Biochemist: A tryptophan stands out on the N-terminal helix of our target, the acylphosphatase from Pisciglobus halotolerans.

The target sequence is: MLITWINKLRKKIAPAPAVDPKEFKTKGDHRQMKKVRILVKGMVQGVGFRYTTKMLADKLGIAGIVRNENDGSVYIEANGSPERIDAFIDGIKRSPSPSASVEDVTVEEDESIEERMNFTVTN

The starting minibinder is: DLNVRLLRRLLRLIRKYLKKLAKAKDPGTRQKLIDAIHALIGEFFLDIQDFQEDIKRTTDPAEKARKKKTKEEMKAELERFVDTYVRLRAQ

Structure prediction before any mutation:
């Protein structure tokens, strides 16, 4: 029932005909793979931050996940080339959402992170 | 209630950006507002599902009924915003 309601509204707001989603793939160059954990603090929940983070990741060809944490922070795992990861971190620090206020960004490289093929918003 | 706070914040932001979209003439400005509204609606869909799960886990009948009423009120508000958005986007 709720999923039906969501899908009804998604169909109504589907992109205008002049807007095409850009194709992206993380397989562009993962021979120099960098994997990071990012923790973002500030006014970052309920402000579109997760979805605009996905939009930034898709634009840059970054795979990973983003989710809200119970303490009000946003948690991100990301994999991609070092250059693209650095650009992604820069974009996060500048805030991908105009409604968010990013106050602190902690980045940790971690090779144990699952290598993903897409960037997804999770719970 | 964190779920309700996040959902209400999203609705306030959607309303704010809809007001800006109604006044915006520049195509670049309009596209930025459109992208922001899509992101906020997308997050609403994620957070309303979390609220639904919270309602399922709520055992007190009065509290559960109150949460269900709040959920339906916020859904109705988003429906009105979506209708407004579709009309404004077409302009």
């Amino acid at each position: 029932m709720l999923i039906t309601w969501i899908n009804k509204l998604r169909k109504k707001i589907a992109p205008a005909p002049a807007v095409d989603p850009k194709e992206f793939k993380t397989k562009g160059d993962h021979r120099q793979m960098k994997k990071v954990r990012i923790l973002v603090k500030g006014m970052v929940q309920g402000v579109g931050f997760r979805y605009t983070t996905k939009m930034l990741a898709d634009k840059l060809g970054i795979a990973g996940i983003v989710r809200n944490e119970n303490d009000g922070s946003v948690y991100i795992e990301a994999n991609g080339s070092p250059e693209r990861i650095d650009a992604f971190i820069d974009g996060i620090k500048r805030s991908p959402s105009p409604s968010a206020s990013v106050e602190d960004v902690t980045v940790e490289e971690d090779e144990s992170i699952e290598e993903r093929m897409n960037f997804t918003v999770t719970n | 209630d964190l779920n309700v706070r996040l959902l209400r914040r999203l609705l306030r932001l959607i309303r704010k950006y809809l007001k800006k979209l109604a006044k915006a003439k520049d195509p670049g400005t309009r596209q930025k507002l459109i992208d922001a509204i899509h992101a906020l609606i997308g997050e609403f869909f994620l957070d309303i599902q979390d609220f639904q799960e919270d309602i399922k886990r709520t055992t007190d009948p009065a509290e559960k009924a109150r949460k269900k009423k709040t959920k339906e009120e916020m859904k109705a508000e988003l429906e009105r915003f979506v209708d407004t958005y579709v009309r404004l986007r077409a302009q």

How do they meet?

Structural biologist: All structures and binding effects here come from computation, not from experiment. Binder helices 2 and 3 flank that tryptophan, Trp5, while helices 1 and 2 meet the target's loop from Gln45 to Gly48. Each mutant edits the binder and is compared with the reference, the best design so far.

Biochemist: What does G42N do? Gly42, in helix 2, only grazes the target's Tyr51.

Structural biologist: It is predicted to improve binding and becomes the reference. Asn42 packs against Tyr51, probably filling space that glycine left empty.

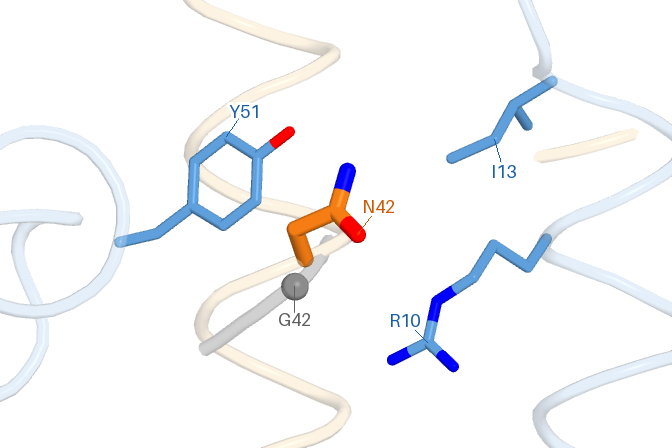
G42N near target Arg10, Ile13 and Tyr51, with the old side chain gray, the new one orange and target residues blue. Each close-up shows one of several predicted models, with close polar atoms joined by dashes; the text follows the consensus of the predictions, so the two can differ.

Biochemist: And R9H? Arg9, in helix 1, lies against target Met43 and Gly46 and hydrogen-bonds to the Gln45 backbone.

Structural biologist: That edit is predicted to impair binding, so arginine stays. Histidine only brushes the loop, apparently too short to reproduce those contacts.

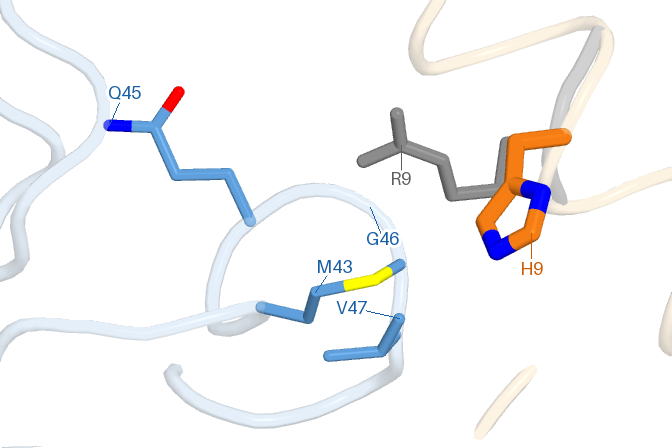
R9H beside target Met43, Gln45, Gly46 and Val47.

Biochemist: What about A39P? Ala39, in helix 2, hardly reaches target Gly48, Tyr51 and Thr52.

Structural biologist: Predicted binding improves, and the reference takes the proline. Its ring rests on Tyr51 and Thr52. Proline often disturbs helices, but here the snug packing seems to outweigh that.

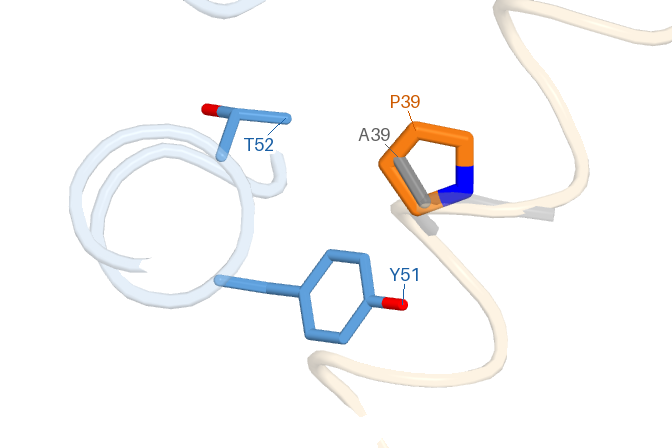
A39P beside target Tyr51 and Thr52.

Biochemist: Take L10I with E79D. Leu10 touches target Gly46, while Glu79, in helix 3, hydrogen-bonds to target Trp5 and packs on it and Leu9.

Structural biologist: Predicted binding is essentially unchanged, and neither is kept. Ile10 still meets Gly46, and Asp79 loses Leu9 but retains the Trp5 bond, so these conservative swaps seem to preserve what matters.

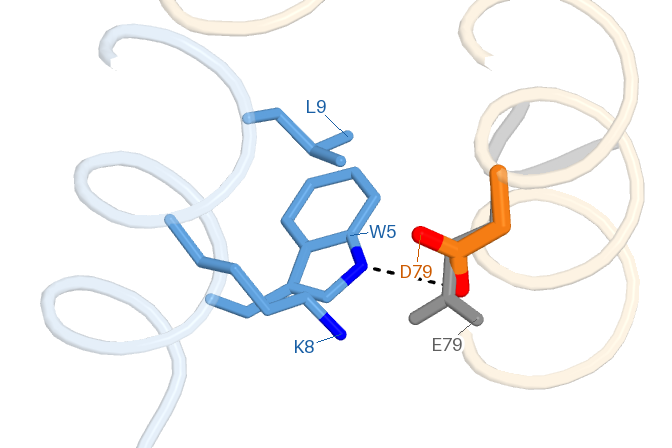
E79D near target Trp5, Lys8 and Leu9.

Biochemist: How about L40F? Leu40, in helix 2, sits against the target's Val47.

Structural biologist: The mutant is predicted to impair binding and is dropped, although Phe40 also reaches target Gly48 and Ser99. The binder's Glu43 changes its backbone partners on the target, so the ring may disturb the fit nearby.

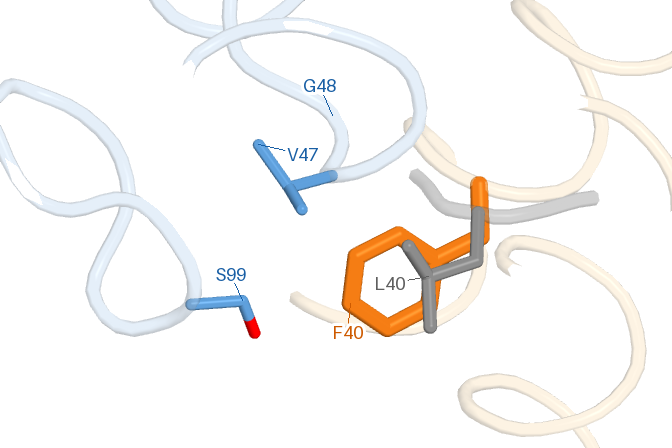
L40F beside target Val47, Gly48 and Ser99.

Biochemist: And L6F, where the helix 1 leucine rests on target Gln45 and Gly46?

Structural biologist: Predicted binding is greatly impaired, so leucine remains. Phe6 touches the same residues, while the binder's Arg9 loses target Met43. Crowding is possible, but the contacts hardly explain so large an effect.

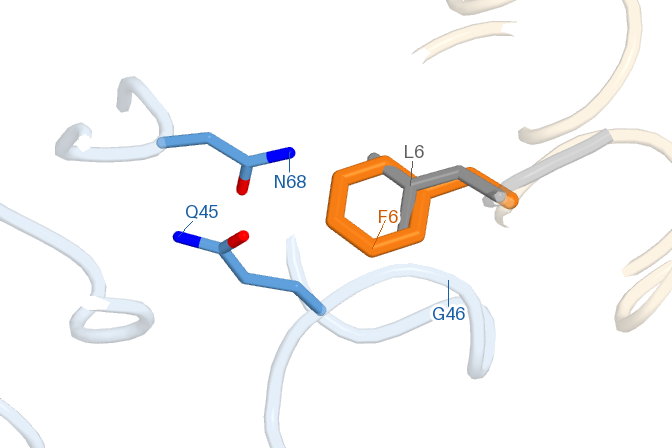
L6F near target Gln45, Gly46 and Asn68.

Biochemist: What if L10A comes with Q49P? Leu10 meets target Gly46, and Gln49, in helix 2, touches target Ile6.

Structural biologist: Together they are predicted to improve binding, and both enter the reference. Ala10 mostly withdraws from Gly46, where the binder's Glu43 now packs and gains a backbone hydrogen bond. Pro49 meets target Leu2. Alanine may make room for the glutamate, but neither edit can be credited alone.

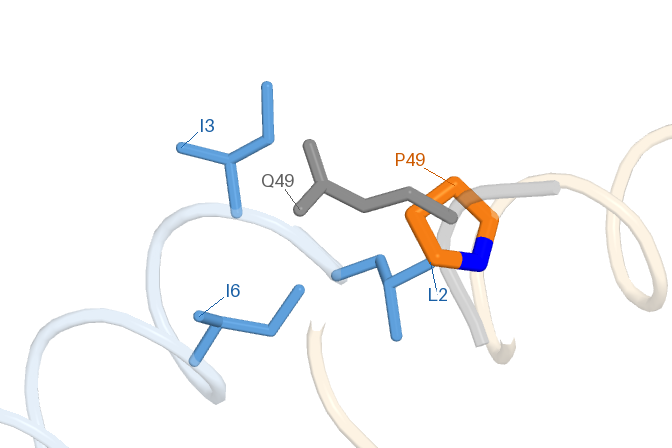
Q49P near target Leu2, Ile3 and Ile6.

Biochemist: Consider P49F with L78Y. Pro49 touches target Leu2, and Leu78, in helix 3, packs against target Trp5 and Leu9.

Structural biologist: The pair is predicted to impair binding severely and is discarded. Phe49 adds target Ile3 and Ile6, and Tyr78 keeps leucine's partners, but the binder's Pro39 loses target Tyr51. Either ring might be pushing the helices out of place.

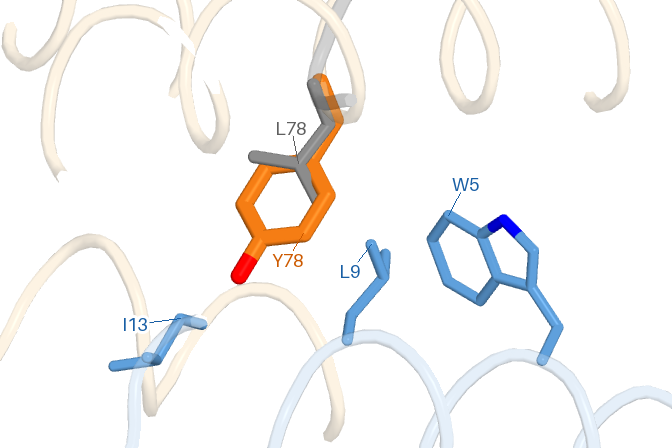
L78Y beside target Trp5, Leu9 and Ile13.

Biochemist: What does F44M do? Phe44, in helix 2, leans on the target's Trp5.

Structural biologist: It is predicted to impair binding, so phenylalanine stays. Methionine finds no lasting contact, suggesting that a flexible chain replaces the aromatic ring poorly.

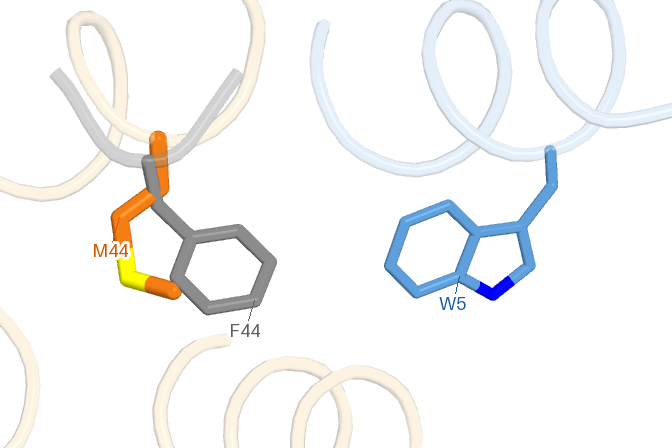
F44M near target Trp5.

Biochemist: And K75M? Lys75, in helix 3, also lies against that tryptophan.

Structural biologist: No real change in binding is predicted, and the reference stands. Met75 touches target Leu2 as well as Trp5. Lysine's hydrocarbon stem probably does the job already.

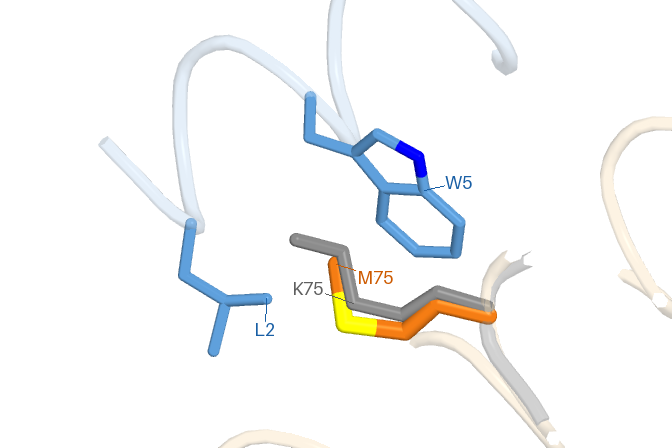
K75M beside target Leu2 and Trp5.

Biochemist: How about L6I with F45L? Leu6 meets target Gln45 and Gly46, and Phe45, in helix 2, covers target Trp5, Ile6, Leu9 and Arg10.

Structural biologist: Predicted binding holds about level, and neither is adopted. Isoleucine loses Gly46, leucine loses Arg10, and the binder's Phe44 slips off Trp5. Both replacements stay hydrophobic, and new contacts elsewhere, including binder Leu13 on target Val47, may compensate.

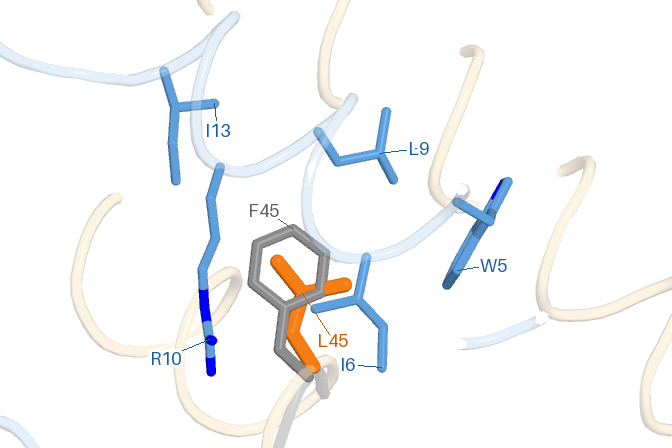
F45L beside target Trp5, Ile6, Leu9, Arg10 and Ile13.

Biochemist: Take R9I with A10T. Arg9 spans target Met43, Gly46 and Val47 and bonds to the Gln45 backbone, while Ala10 only grazes Gly46.

Structural biologist: The predicted effect on binding is negligible, so the reference is retained. Ile9 gives up nearly all of arginine's contacts, but Thr10 hydrogen-bonds to the Gly46 backbone. That might offset a loss that histidine alone could not.

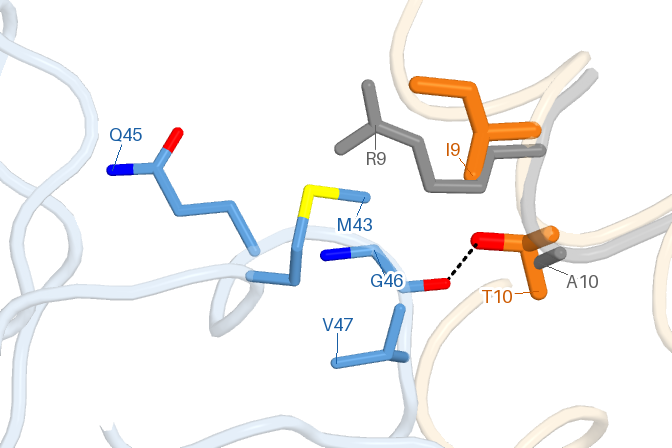
R9I and A10T near target Met43, Gln45, Gly46 and Val47.

Biochemist: What about F44L with P49H? Phe44 rests on target Trp5, and Pro49 on target Leu2.

Structural biologist: This mutant is predicted to impair binding and is set aside. Leu44 has no stable partner, and His49 scarcely reaches Leu2. That echoes F44M, though either edit could be responsible.

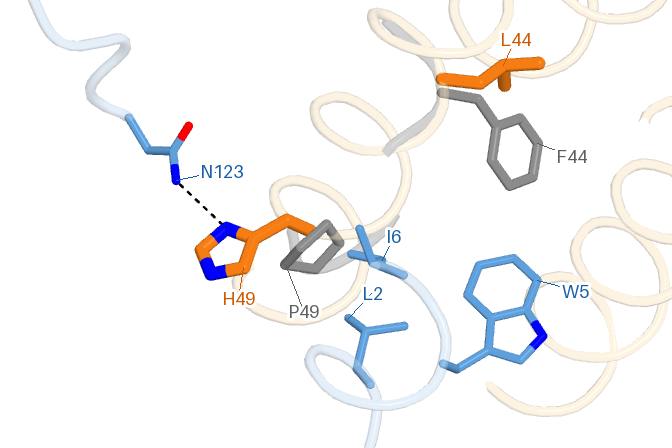
F44L and P49H near target Leu2, Trp5, Ile6 and Asn123.

Biochemist: And P39M, with the proline seated on target Tyr51 and Thr52?

Structural biologist: Predicted binding is sharply impaired, so proline stays. Met39 keeps both partners and adds target Pro98, so lost local contact isn't the explanation. Since alanine also ranks below proline, the compact ring or its backbone constraint may matter.

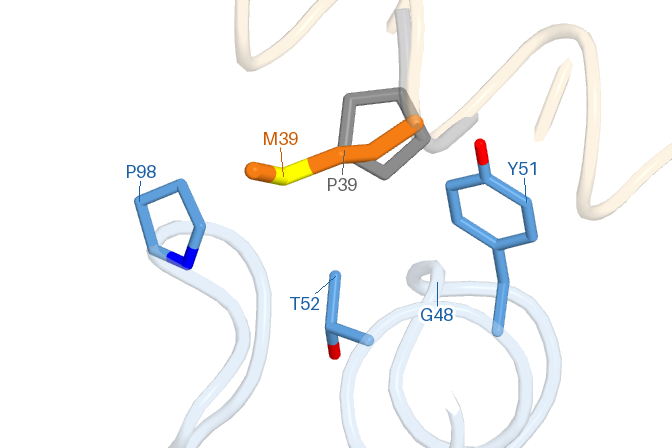
P39M near target Gly48, Tyr51, Thr52 and Pro98.

Biochemist: Consider E43L with L46E, both in helix 2. Glu43 bonds to the backbone of target Gly46 and Gly48 and forms a salt bridge with Arg50. Leu46 packs on target Arg50 and Val121, and its backbone bonds to Asn123.

Structural biologist: They are predicted to impair binding greatly, and neither is kept. Leu43 touches target Gly46 and Val47 but makes no polar bonds, while Glu46 only skims target Tyr51 and Val121. Each probably puts the opposite chemistry where charge or hydrophobic packing was useful.

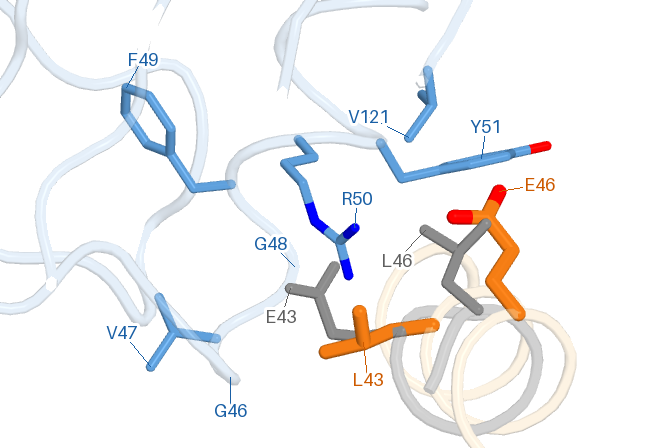
E43L and L46E near the target's Gly46 to Tyr51 stretch and Val121.

Biochemist: What does D35N do alongside E79D? Asp35, in helix 2, grazes target Pro98, and Glu79 contacts target Trp5 and Leu9.

Structural biologist: Predicted binding barely moves, leaving the reference as it is. Asn35 stays peripheral. Asp79 keeps the Trp5 hydrogen bond and trades Leu9 for a salt bridge with target Lys8, so either acid seems adequate.

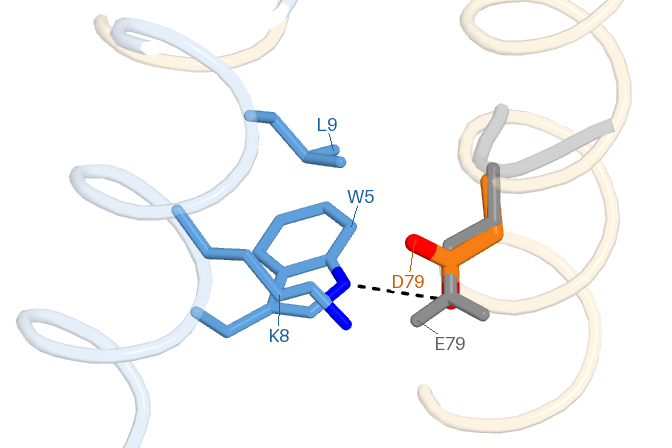
E79D beside target Trp5, Lys8 and Leu9.

Biochemist: And E43K, replacing the glutamate that holds the target's glycine loop and Arg50?

Structural biologist: It is predicted to impair binding drastically and is not retained. Lys43 makes no lasting contact, the binder shifts, and its Leu6 and Arg9 lose their hold on target Gln45. Lysine cannot accept hydrogen bonds from backbone NH groups, and Arg50 probably repels it.

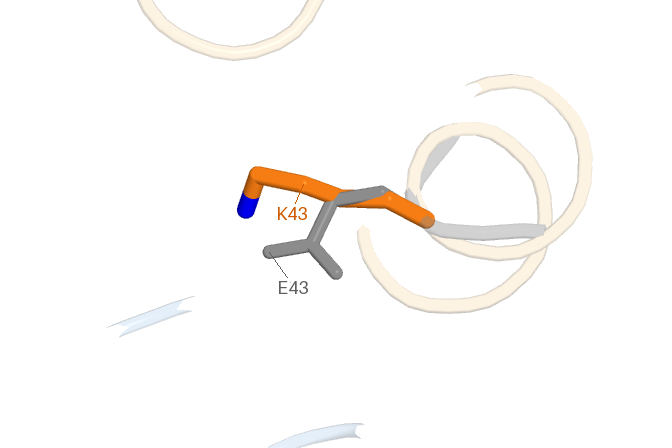
E43K, with the old binder laid onto the new pose and no target residue close enough to draw.

Biochemist: Which design comes out best, and what does this target want?

Structural biologist: The one carrying L10A, A39P, G42N and Q49P, with a confidently modelled interface and predicted binding far better than the start's.

Its sequence is: DLNVRLLRRALRLIRKYLKKLAKAKDPGTRQKLIDAIHPLINEFFLDIPDFQEDIKRTTDPAEKARKKKTKEEMKAELERFVDTYVRLRAQ

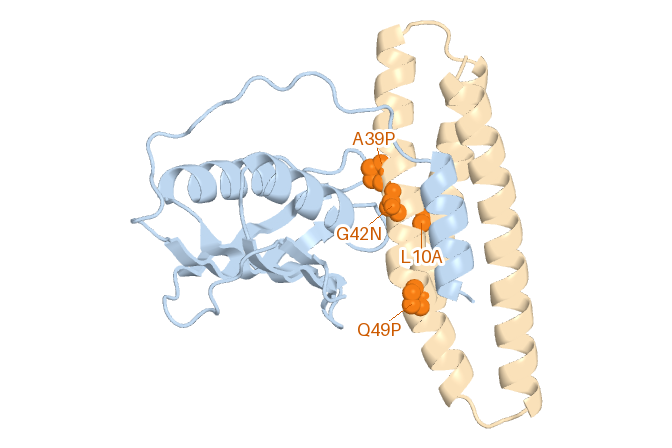
The final complex, target pale blue and binder pale orange, with side chains that differ from the start as orange spheres.

Structural biologist: The predictions favor glutamate at binder position 43, facing the target's glycine loop and Arg50, with hydrophobic Leu46 nearby. Against target Tyr51, they favor compact Pro39 and Asn42. Around target Trp5, they favor aromatic Phe44, a hydrophobic residue at 45 and an acid at 79. Along the loop, they favor aliphatic side chains at 6 and 40, and arginine over histidine at 9. Ala10 and Pro49 are supported only as a pair. They disfavor a positive charge at 43, methionine at 39 or 44, and phenylalanine at 6 or 40, even when a larger side chain touches more of the target.